The target is UPF0235 protein KKH43_03895, from the bacterial candidate phyla, and the sequence used here may be just one domain of it. The binding site is a surface of β-strands and their neighbouring loops.

Target sequence: MSKDTSALIISVTVIPRAKKQEVIPLSETQYKVKVHDAPEKGKANKEVVRLLADYFKVNKRNVRIVKGETGRSKIVEVHQ

Starting design, a helical minibinder of 70 residues: SIARLRRRLRRYRPEFVELLRRYGSRRQALVYINFELNQLAEEEGEELTDAEFQEISQEVLAEVVAEAAQ

The two are predicted to dock like this:
């Protein structure tokens, strides 16, 4: 896992139907995540988790959406 | 409008103040402020620039911190 087990909590705005998938840090606490998928439940969320995991270099199981599962505005926990 | 977004976001201040008092974390309060601002902007069809977003969220955070200290 890592020497540091603290959780990072962030706000995320999901931009659906993007041509390129990417994670854009806006501040220490705020991120935009662009995904290819339509905004349907489940599909976009899986990509959001995957993209954030890649960005923070953690396993997907360490990225959890804790609020806003059904909307584009989300609160996400990342265990590093 | 931006003025309307500010007004609507400020209606959530009691909840943000409670979060700050309960958990003692300005960072966590800011995350929730950002979440609500994103929700409200989407509902009103407002596309805030990143600078506008940060200005509004920091403004409300300052108000929340001040109120929590009372």
């Amino acid at each position: 896992m890592s020497k540091d087990t603290s959780a990072l909590i962030i706000s995320v705005t999901v931009i659906p139907r993007a041509k390129k998938q990417e994670v854009i840090p806006l501040s220490e606490t705020q991120y935009k995540v662009k995904v290819h998928d339509a905004p349907e439940k489940g599909k976009a969320n899986k990509e959001v988790v995957r993209l954030l995991a890649d960005y923070f270099k953690v396993n997907k199981r360490n990225v959890r959406i804790v609020k806003g599962e059904t909307g584009r505005s989300k609160i996400v926990e990342v265990h590093q | 409008s931006i003025a309307r977004l500010r007004r609507r976001l400020r209606r959530y201040r009691p909840e943000f103040v409670e979060l700050l008092r309960r958990y003692g974390s300005r960072r966590q309060a800011l995350v929730y402020i950002n979440f609500e601002l994103n929700q409200l902007a989407e509902e009103e069809g407002e596309e805030l620039t990143d600078a506008e977003f940060q200005e509004i969220s920091q403004e409300v955070l300052a108000e929340v911190v001040a109120e929590a200290a009372q």

The target's strands present hydrophobic side chains such as Ile9 and Ile75, alongside Ser11, Thr13, Gln30, Lys32, Lys67 and Ser73. Its loops add Leu26, Thr29, Gly68 and Arg72, among others. The binder meets this surface with helices 2 and 3.

All structures and binding outcomes here are computed predictions, and none comes from an experiment. Each mutant alters the binder and is compared with the parent, meaning the best design up to that point.

## Mutant 1: F35A

Q: What happens when F35A trims a phenylalanine in helix 2 to alanine?

A: The mutant ranks far lower and is dropped. Phe35 lies against target Lys67, Gly68, Ser73, Lys74 and Ile75, with a backbone hydrogen bond to Ser73. With alanine, the binder cannot be placed reliably on the target, probably because a methyl group covers so little of that patch.

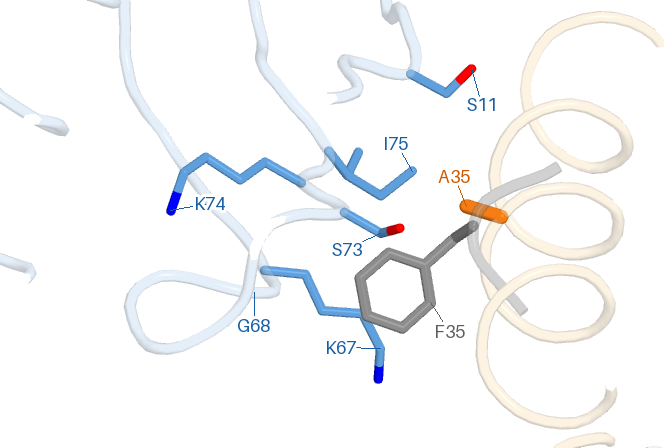
F35A beside target Lys67, Gly68, Ser73, Lys74 and Ile75, with the old side chain in gray, the new one in orange and target residues in blue. Here and below, any dashes link polar atoms that lie close in one sampled model; some don't hold up in repeat predictions, and the text doesn't count them.

## Mutant 2: F35M

Q: How does F35M, with methionine at the same position, fare?

A: It underperforms badly in silico, so Phe35 stays. No dependable bound arrangement emerges. Methionine is large and hydrophobic but flexible, which suggests that the surface around target Gly68 and Ile75 needs a particular shape as well as bulk.

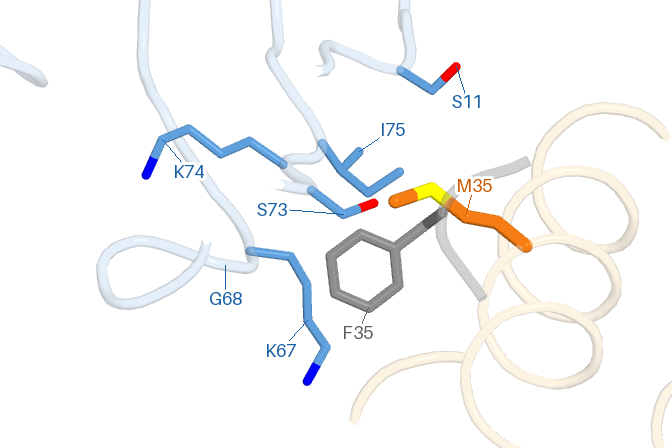
F35M near target Gly68, Ser73 and Ile75.

## Mutant 3: E36Y

Q: What does E36Y, glutamate to tyrosine in helix 2, do?

A: This change is computed to be favorable, and the mutant becomes the parent. Both side chains only graze target Lys67, while binder Gln39 loses its contact with target Ser73. The contacts do not explain the gain.

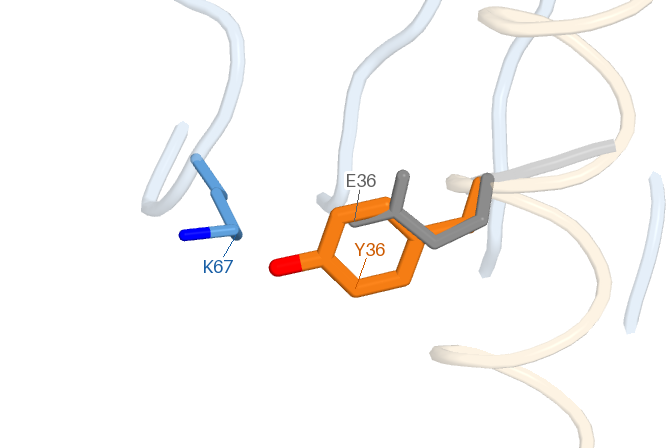
E36Y beside target Lys67.

## Mutant 4: F35G

Q: What follows when F35G removes the side chain at position 35?

A: The change is predicted to be very harmful and is not kept. Glycine has nothing to lay against target Gly68 and Ile75, and the complex becomes too uncertain to read. Its flexibility may also loosen helix 2.

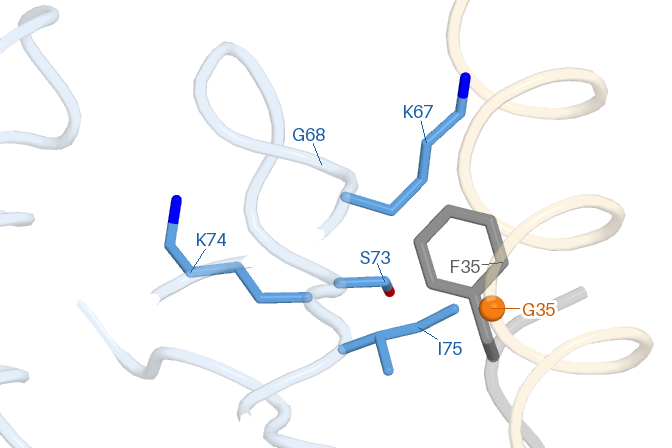
F35G with target Lys67, Gly68 and Ile75.

## Mutant 5: Y23N/V31L

Q: How does Y23N/V31L, which alters helices 1 and 2, compare with the parent?

A: It ranks far lower and is set aside. In the parent, Tyr23 has no lasting target contact, whereas Val31 nestles among target Ile9, Ile10, Ser11, Thr29 and Ile75. The mutant has no trustworthy placement. Leucine may be too long for valine's spot, or losing Tyr23 may disturb the binder's fold; the pair cannot separate these explanations.

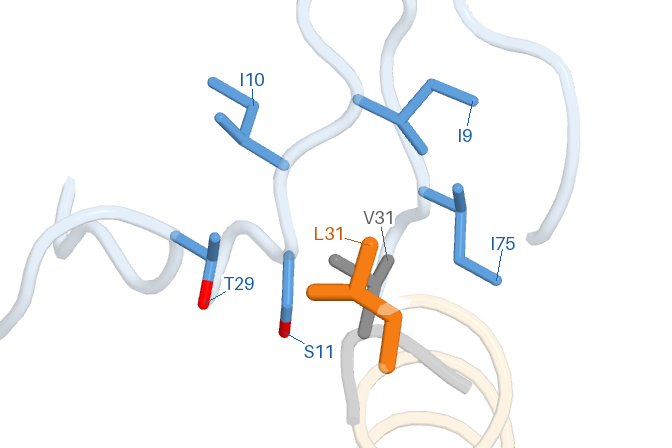
V31L among target Ile9, Ile10, Ser11, Thr29 and Ile75.

## Mutant 6: F35W

Q: What does F35W, a larger aromatic side chain, bring?

A: Tryptophan is computed to be strongly unfavorable, and the parent stands. It reaches the same target residues as phenylalanine and hydrogen-bonds to Ser73. However, binder Arg27 loses its hydrogen bonds to the backbone of target Ile9 and Glu28, and binder Val31 leaves target Ser11. The bigger ring may fit only by displacing the rest of the helix.

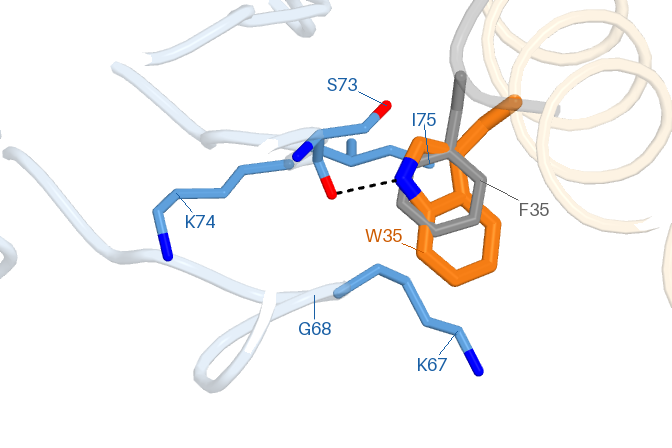
F35W against target Lys67, Gly68, Ser73, Lys74 and Ile75.

## Mutant 7: N34Q

Q: What is the effect of N34Q, which lengthens an amide side chain in helix 2?

A: The mutant outperforms the parent in silico and replaces it. Gln34 keeps the hydrogen bond that Asn34 makes to target Thr29 and also rests against target Ser11. Binder Arg27 gains contact with target Ile9, although binder Glu42 loses its salt bridge to target Arg72. The extra methylene plausibly adds packing while preserving the polar link.

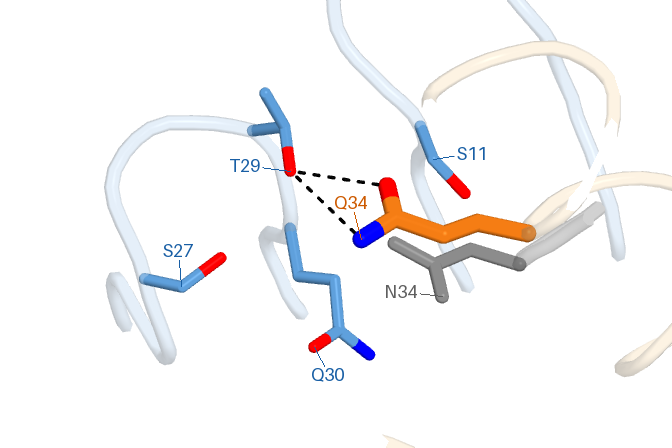
N34Q with target Ser11, Ser27, Thr29 and Gln30.

## Mutant 8: L30K/F35T

Q: Where does L30K/F35T, with lysine and threonine in helix 2, rank?

A: It ranks far lower, and neither change is kept. Position 30 just brushes target Thr29 with either residue. Thr35 hydrogen-bonds to target Ser11 and still meets Ser73, Lys74 and Ile75, but no longer Lys67 or Gly68. Binder Arg27 and Gln34 also come away from target Leu8 and Ser11, respectively. Earlier mutants point to the missing ring, though the lysine may contribute.

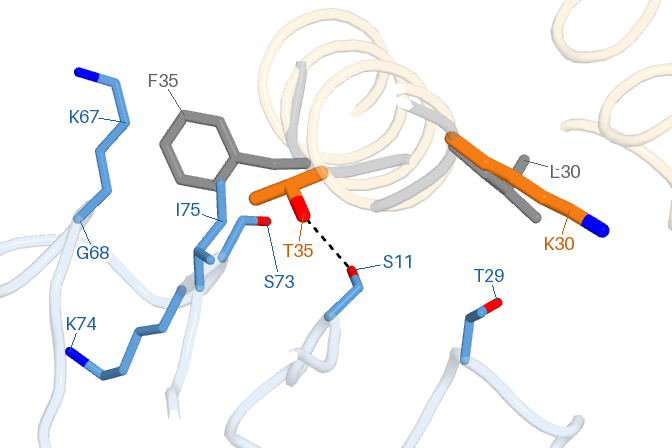
L30K/F35T with target Ser11, Thr29, Gly68 and Ile75.

## Mutant 9: E43Q

Q: What happens when E43Q removes a negative charge from helix 2?

A: The change is predicted to be harmless, but brings no gain and is not adopted. Neither residue holds a contact with the target. The salt bridge between binder Glu42 and target Arg72 returns without evident benefit.

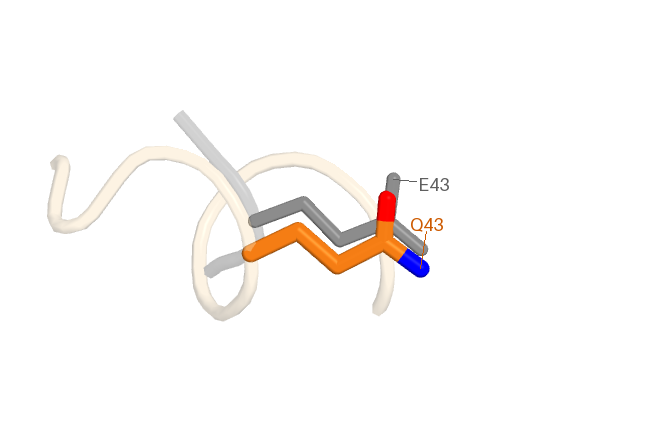
E43Q, with no target residue near enough to be drawn.

## Mutant 10: F53L

Q: How does the design respond to F53L, phenylalanine to leucine in helix 3?

A: It ranks about level with the parent, which is retained. Leucine leans on target Gln30 as the ring does, so aromatic character seems unnecessary here. Binder Tyr32 loses contact with target Lys67 at no apparent cost.

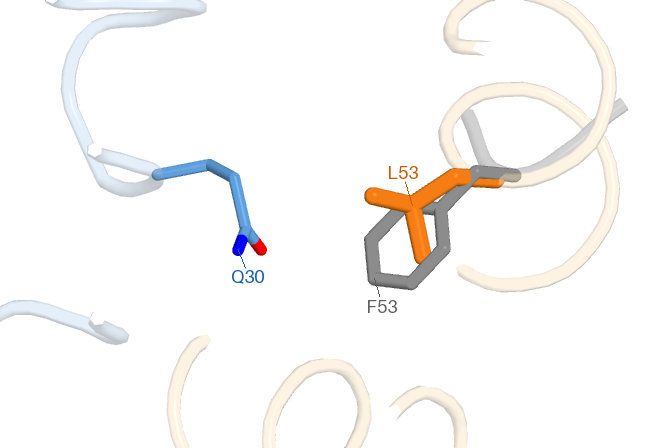
F53L beside target Gln30.

## Mutant 11: E42S

Q: What comes of E42S, glutamate to serine in helix 2?

A: The computed effect is neutral, and Glu42 stays. In this parent it only skims target Arg72, and serine makes no persistent contact, so there seems to be little to lose.

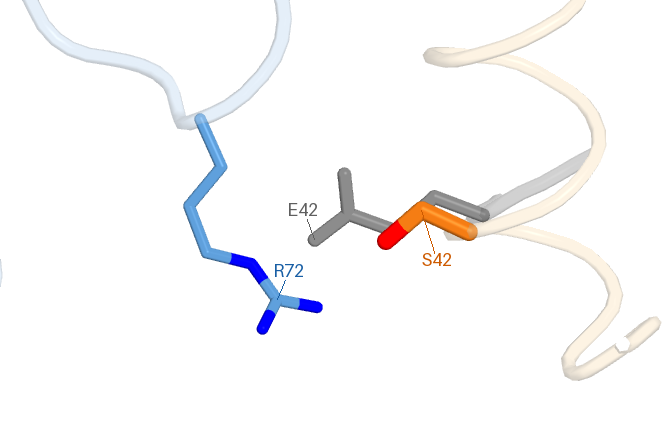
E42S near target Arg72.

## Mutant 12: Q54L/S57T

Q: What does Q54L/S57T, a pair of changes in helix 3, do?

A: The pair is predicted to be helpful and is carried forward. Gln54 lightly touches target Leu26, Ser27 and Gln30, and Leu54 grazes only Leu26 and Ser27. Position 57 has no steady partner before or after. The new contacts arise in helix 2: binder Gln34 packs against target Thr29, binder Asn38 hydrogen-bonds to target Gln30, and binder Glu42 pairs with target Arg72. The helices may settle differently, but neither change can be credited alone.

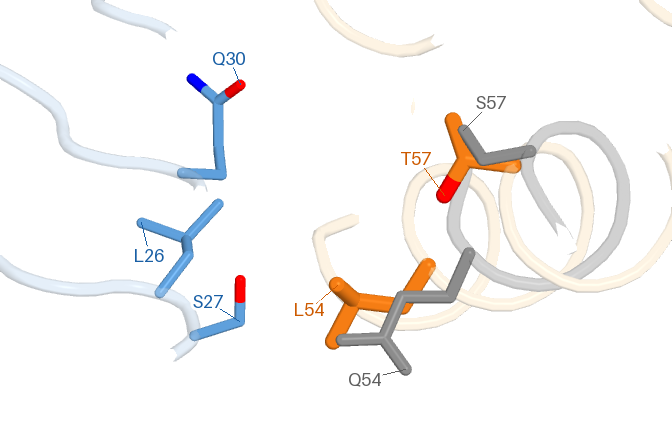
Q54L/S57T with target Leu26, Ser27 and Gln30.

## Mutant 13: L30D

Q: How does L30D, leucine to aspartate in helix 2, turn out?

A: It underperforms by a wide margin in silico and is discarded. Leu30 now packs against target Thr29, which aspartate hardly reaches. Binder Gln34 stops packing there too, binder Asn38 loses its bond to target Gln30, and binder Asp50 leaves target Leu26, though binder Tyr36 gains contact with target Lys67. A short, charged side chain probably suits this spot poorly, and aspartate is also a weak helix former.

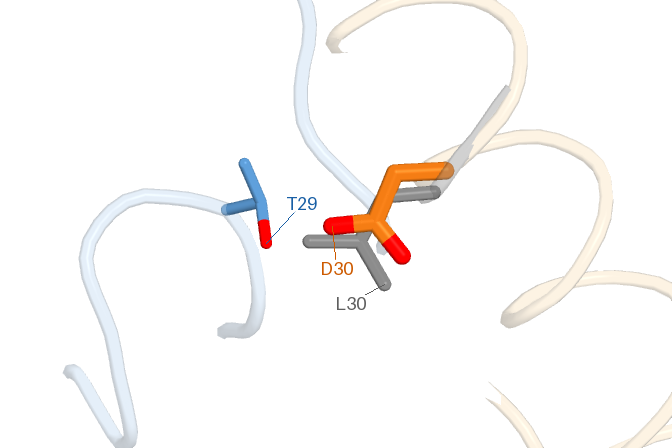
L30D beside target Thr29.

## Mutant 14: L54M

Q: What results from L54M, leucine to methionine in helix 3?

A: The mutant ranks lower, so Leu54 remains. Methionine gives up leucine's light touch on target Leu26 and Ser27, and the hydrogen bond from binder Asn38 to target Gln30 disappears. That bond is also absent in the earlier parent with Gln54, hinting that branched leucine helps position the helices.

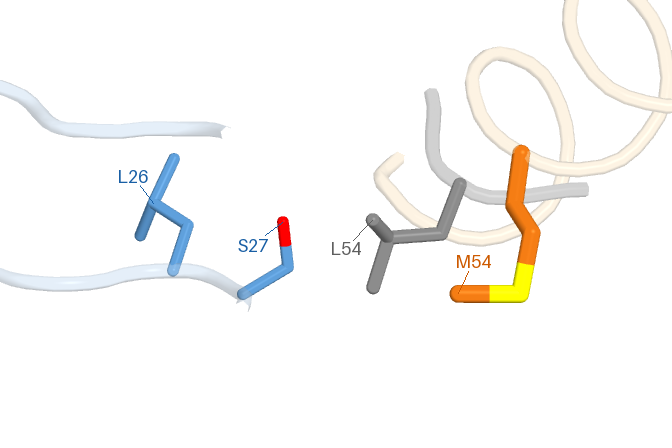
L54M near target Leu26 and Ser27.

## Mutant 15: Y32V/D50E

Q: What about Y32V/D50E, a smaller side chain in helix 2 and a longer acid in helix 3?

A: Together they are computed to be highly unfavorable, and both are left behind. Binder Tyr32 lies against target Lys67 and Ile75, while valine merely brushes Ile75. Binder Asp50 packs against target Leu26 and forms a salt bridge with target Lys32, while glutamate only grazes Leu26. Binder Gln34 also loses its packing on target Thr29, and binder Asn38 its bond to target Gln30. Either change, or both, could be responsible.

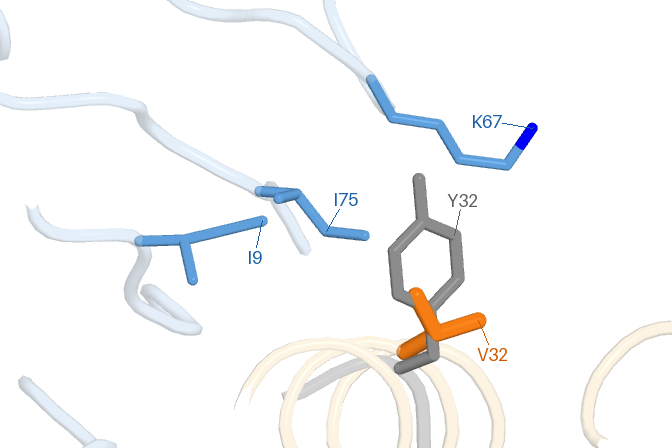
Y32V with target Ile9, Lys67 and Ile75.

## Mutant 16: Q28P

Q: What happens when Q28P puts proline into helix 2?

A: Performance in silico is essentially unchanged, and the parent is kept. Gln28 has only a glancing contact with target Ile9, and proline has no lasting one. Proline often breaks helices but can fit near their start, which may be why it is tolerated here.

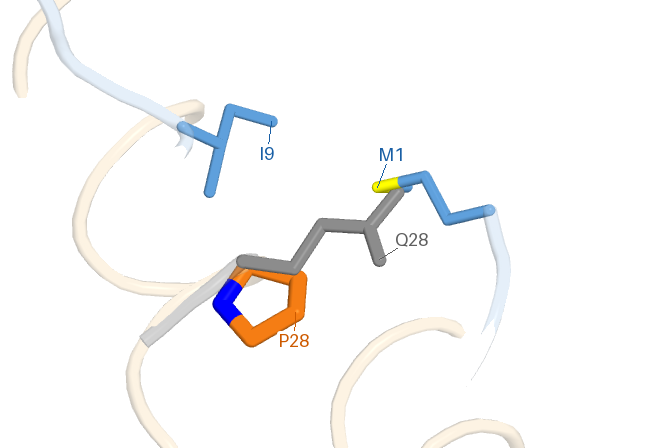
Q28P near target Met1 and Ile9.

## Mutant 17: F35I/Y36S

Q: How does F35I/Y36S, replacing adjacent aromatics in helix 2, fare?

A: The pair is predicted to be severely harmful and is rejected. In the parent, Phe35 covers the patch around target Gly68 and Ile75, and Tyr36 skims target Lys67. The mutant yields no reliable complex. This fits the other replacements of Phe35, although Ser36 may share the blame.

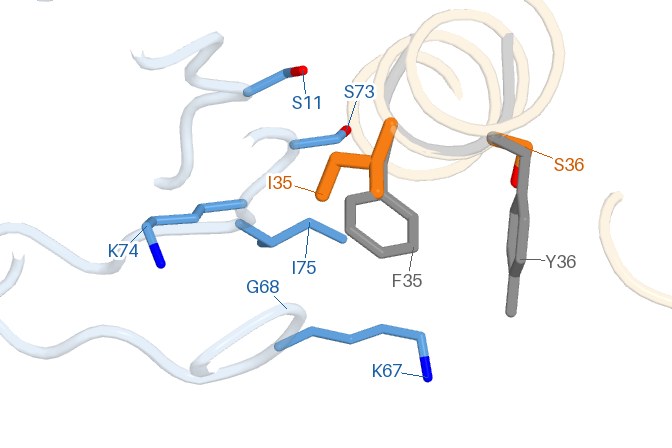
F35I/Y36S laid onto the parent's pose, with target Lys67, Gly68, Ser73 and Ile75.

## Mutant 18: E42D

Q: What does E42D, a shorter acid in helix 2, do?

A: The mutant ranks about the same and is not carried forward. Aspartate keeps glutamate's salt bridge to target Arg72 but not its packing there. Together with E42S, this suggests a permissive position.

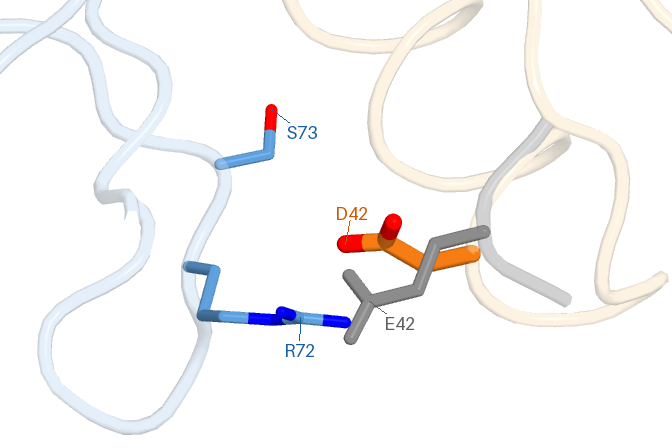
E42D with target Arg72 and Ser73.

## The final design

The best design is mutant 12, which carries N34Q/E36Y/Q54L/S57T. It ranks far higher than the start, and its interface is predicted with confidence.

Final sequence: SIARLRRRLRRYRPEFVELLRRYGSRRQALVYIQFYLNQLAEEEGEELTDAEFLEITQEVLAEVVAEAAQ

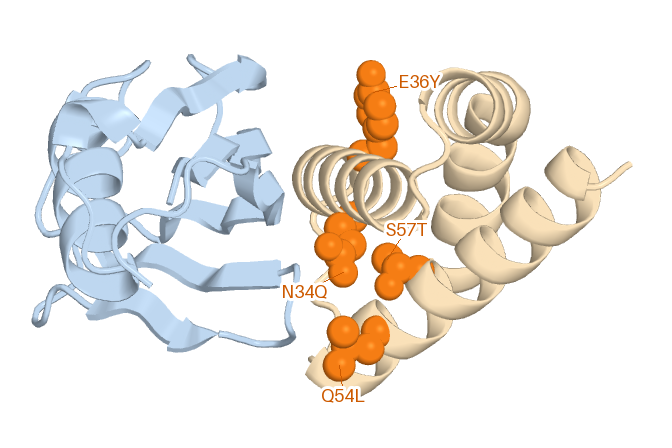
The final complex, with the target in pale blue, the binder in pale orange and side chains that differ from the start as orange spheres.

## What this target wants from a binder

Above all, the predictions favor phenylalanine at binder position 35, against target Lys67, Gly68, Ser73, Lys74 and Ile75. Alanine, glycine, methionine and tryptophan each rank far lower, as do the pairs containing threonine or isoleucine. A flat ring of just this size seems to fit best.

Around it, the favored design has hydrophobic side chains: Leu30 on target Thr29, Val31 between target Ile9 and Ile75, and Tyr32 on target Lys67 and Ile75. The evidence for Val31 and Tyr32 comes only from paired changes.

Polar contacts complete the modelled interface. Glutamine is preferred to asparagine at binder position 34, by target Thr29. Binder Arg27 hydrogen-bonds to the backbone of target Ile9 and Glu28, and binder Asn38 to target Thr13 and Gln30, while binder Asp50 pairs with target Lys32, though none of these is tested alone. At the edges, the predictions prefer binder Tyr36 and Leu54 despite their slight contact, and tolerate the changes tried at 28, 42, 43 and 53.

The predictions argue against replacing binder Phe35, placing aspartate at 30 or methionine at 54 and, less certainly, enlarging Val31, shrinking Tyr32 or lengthening Asp50.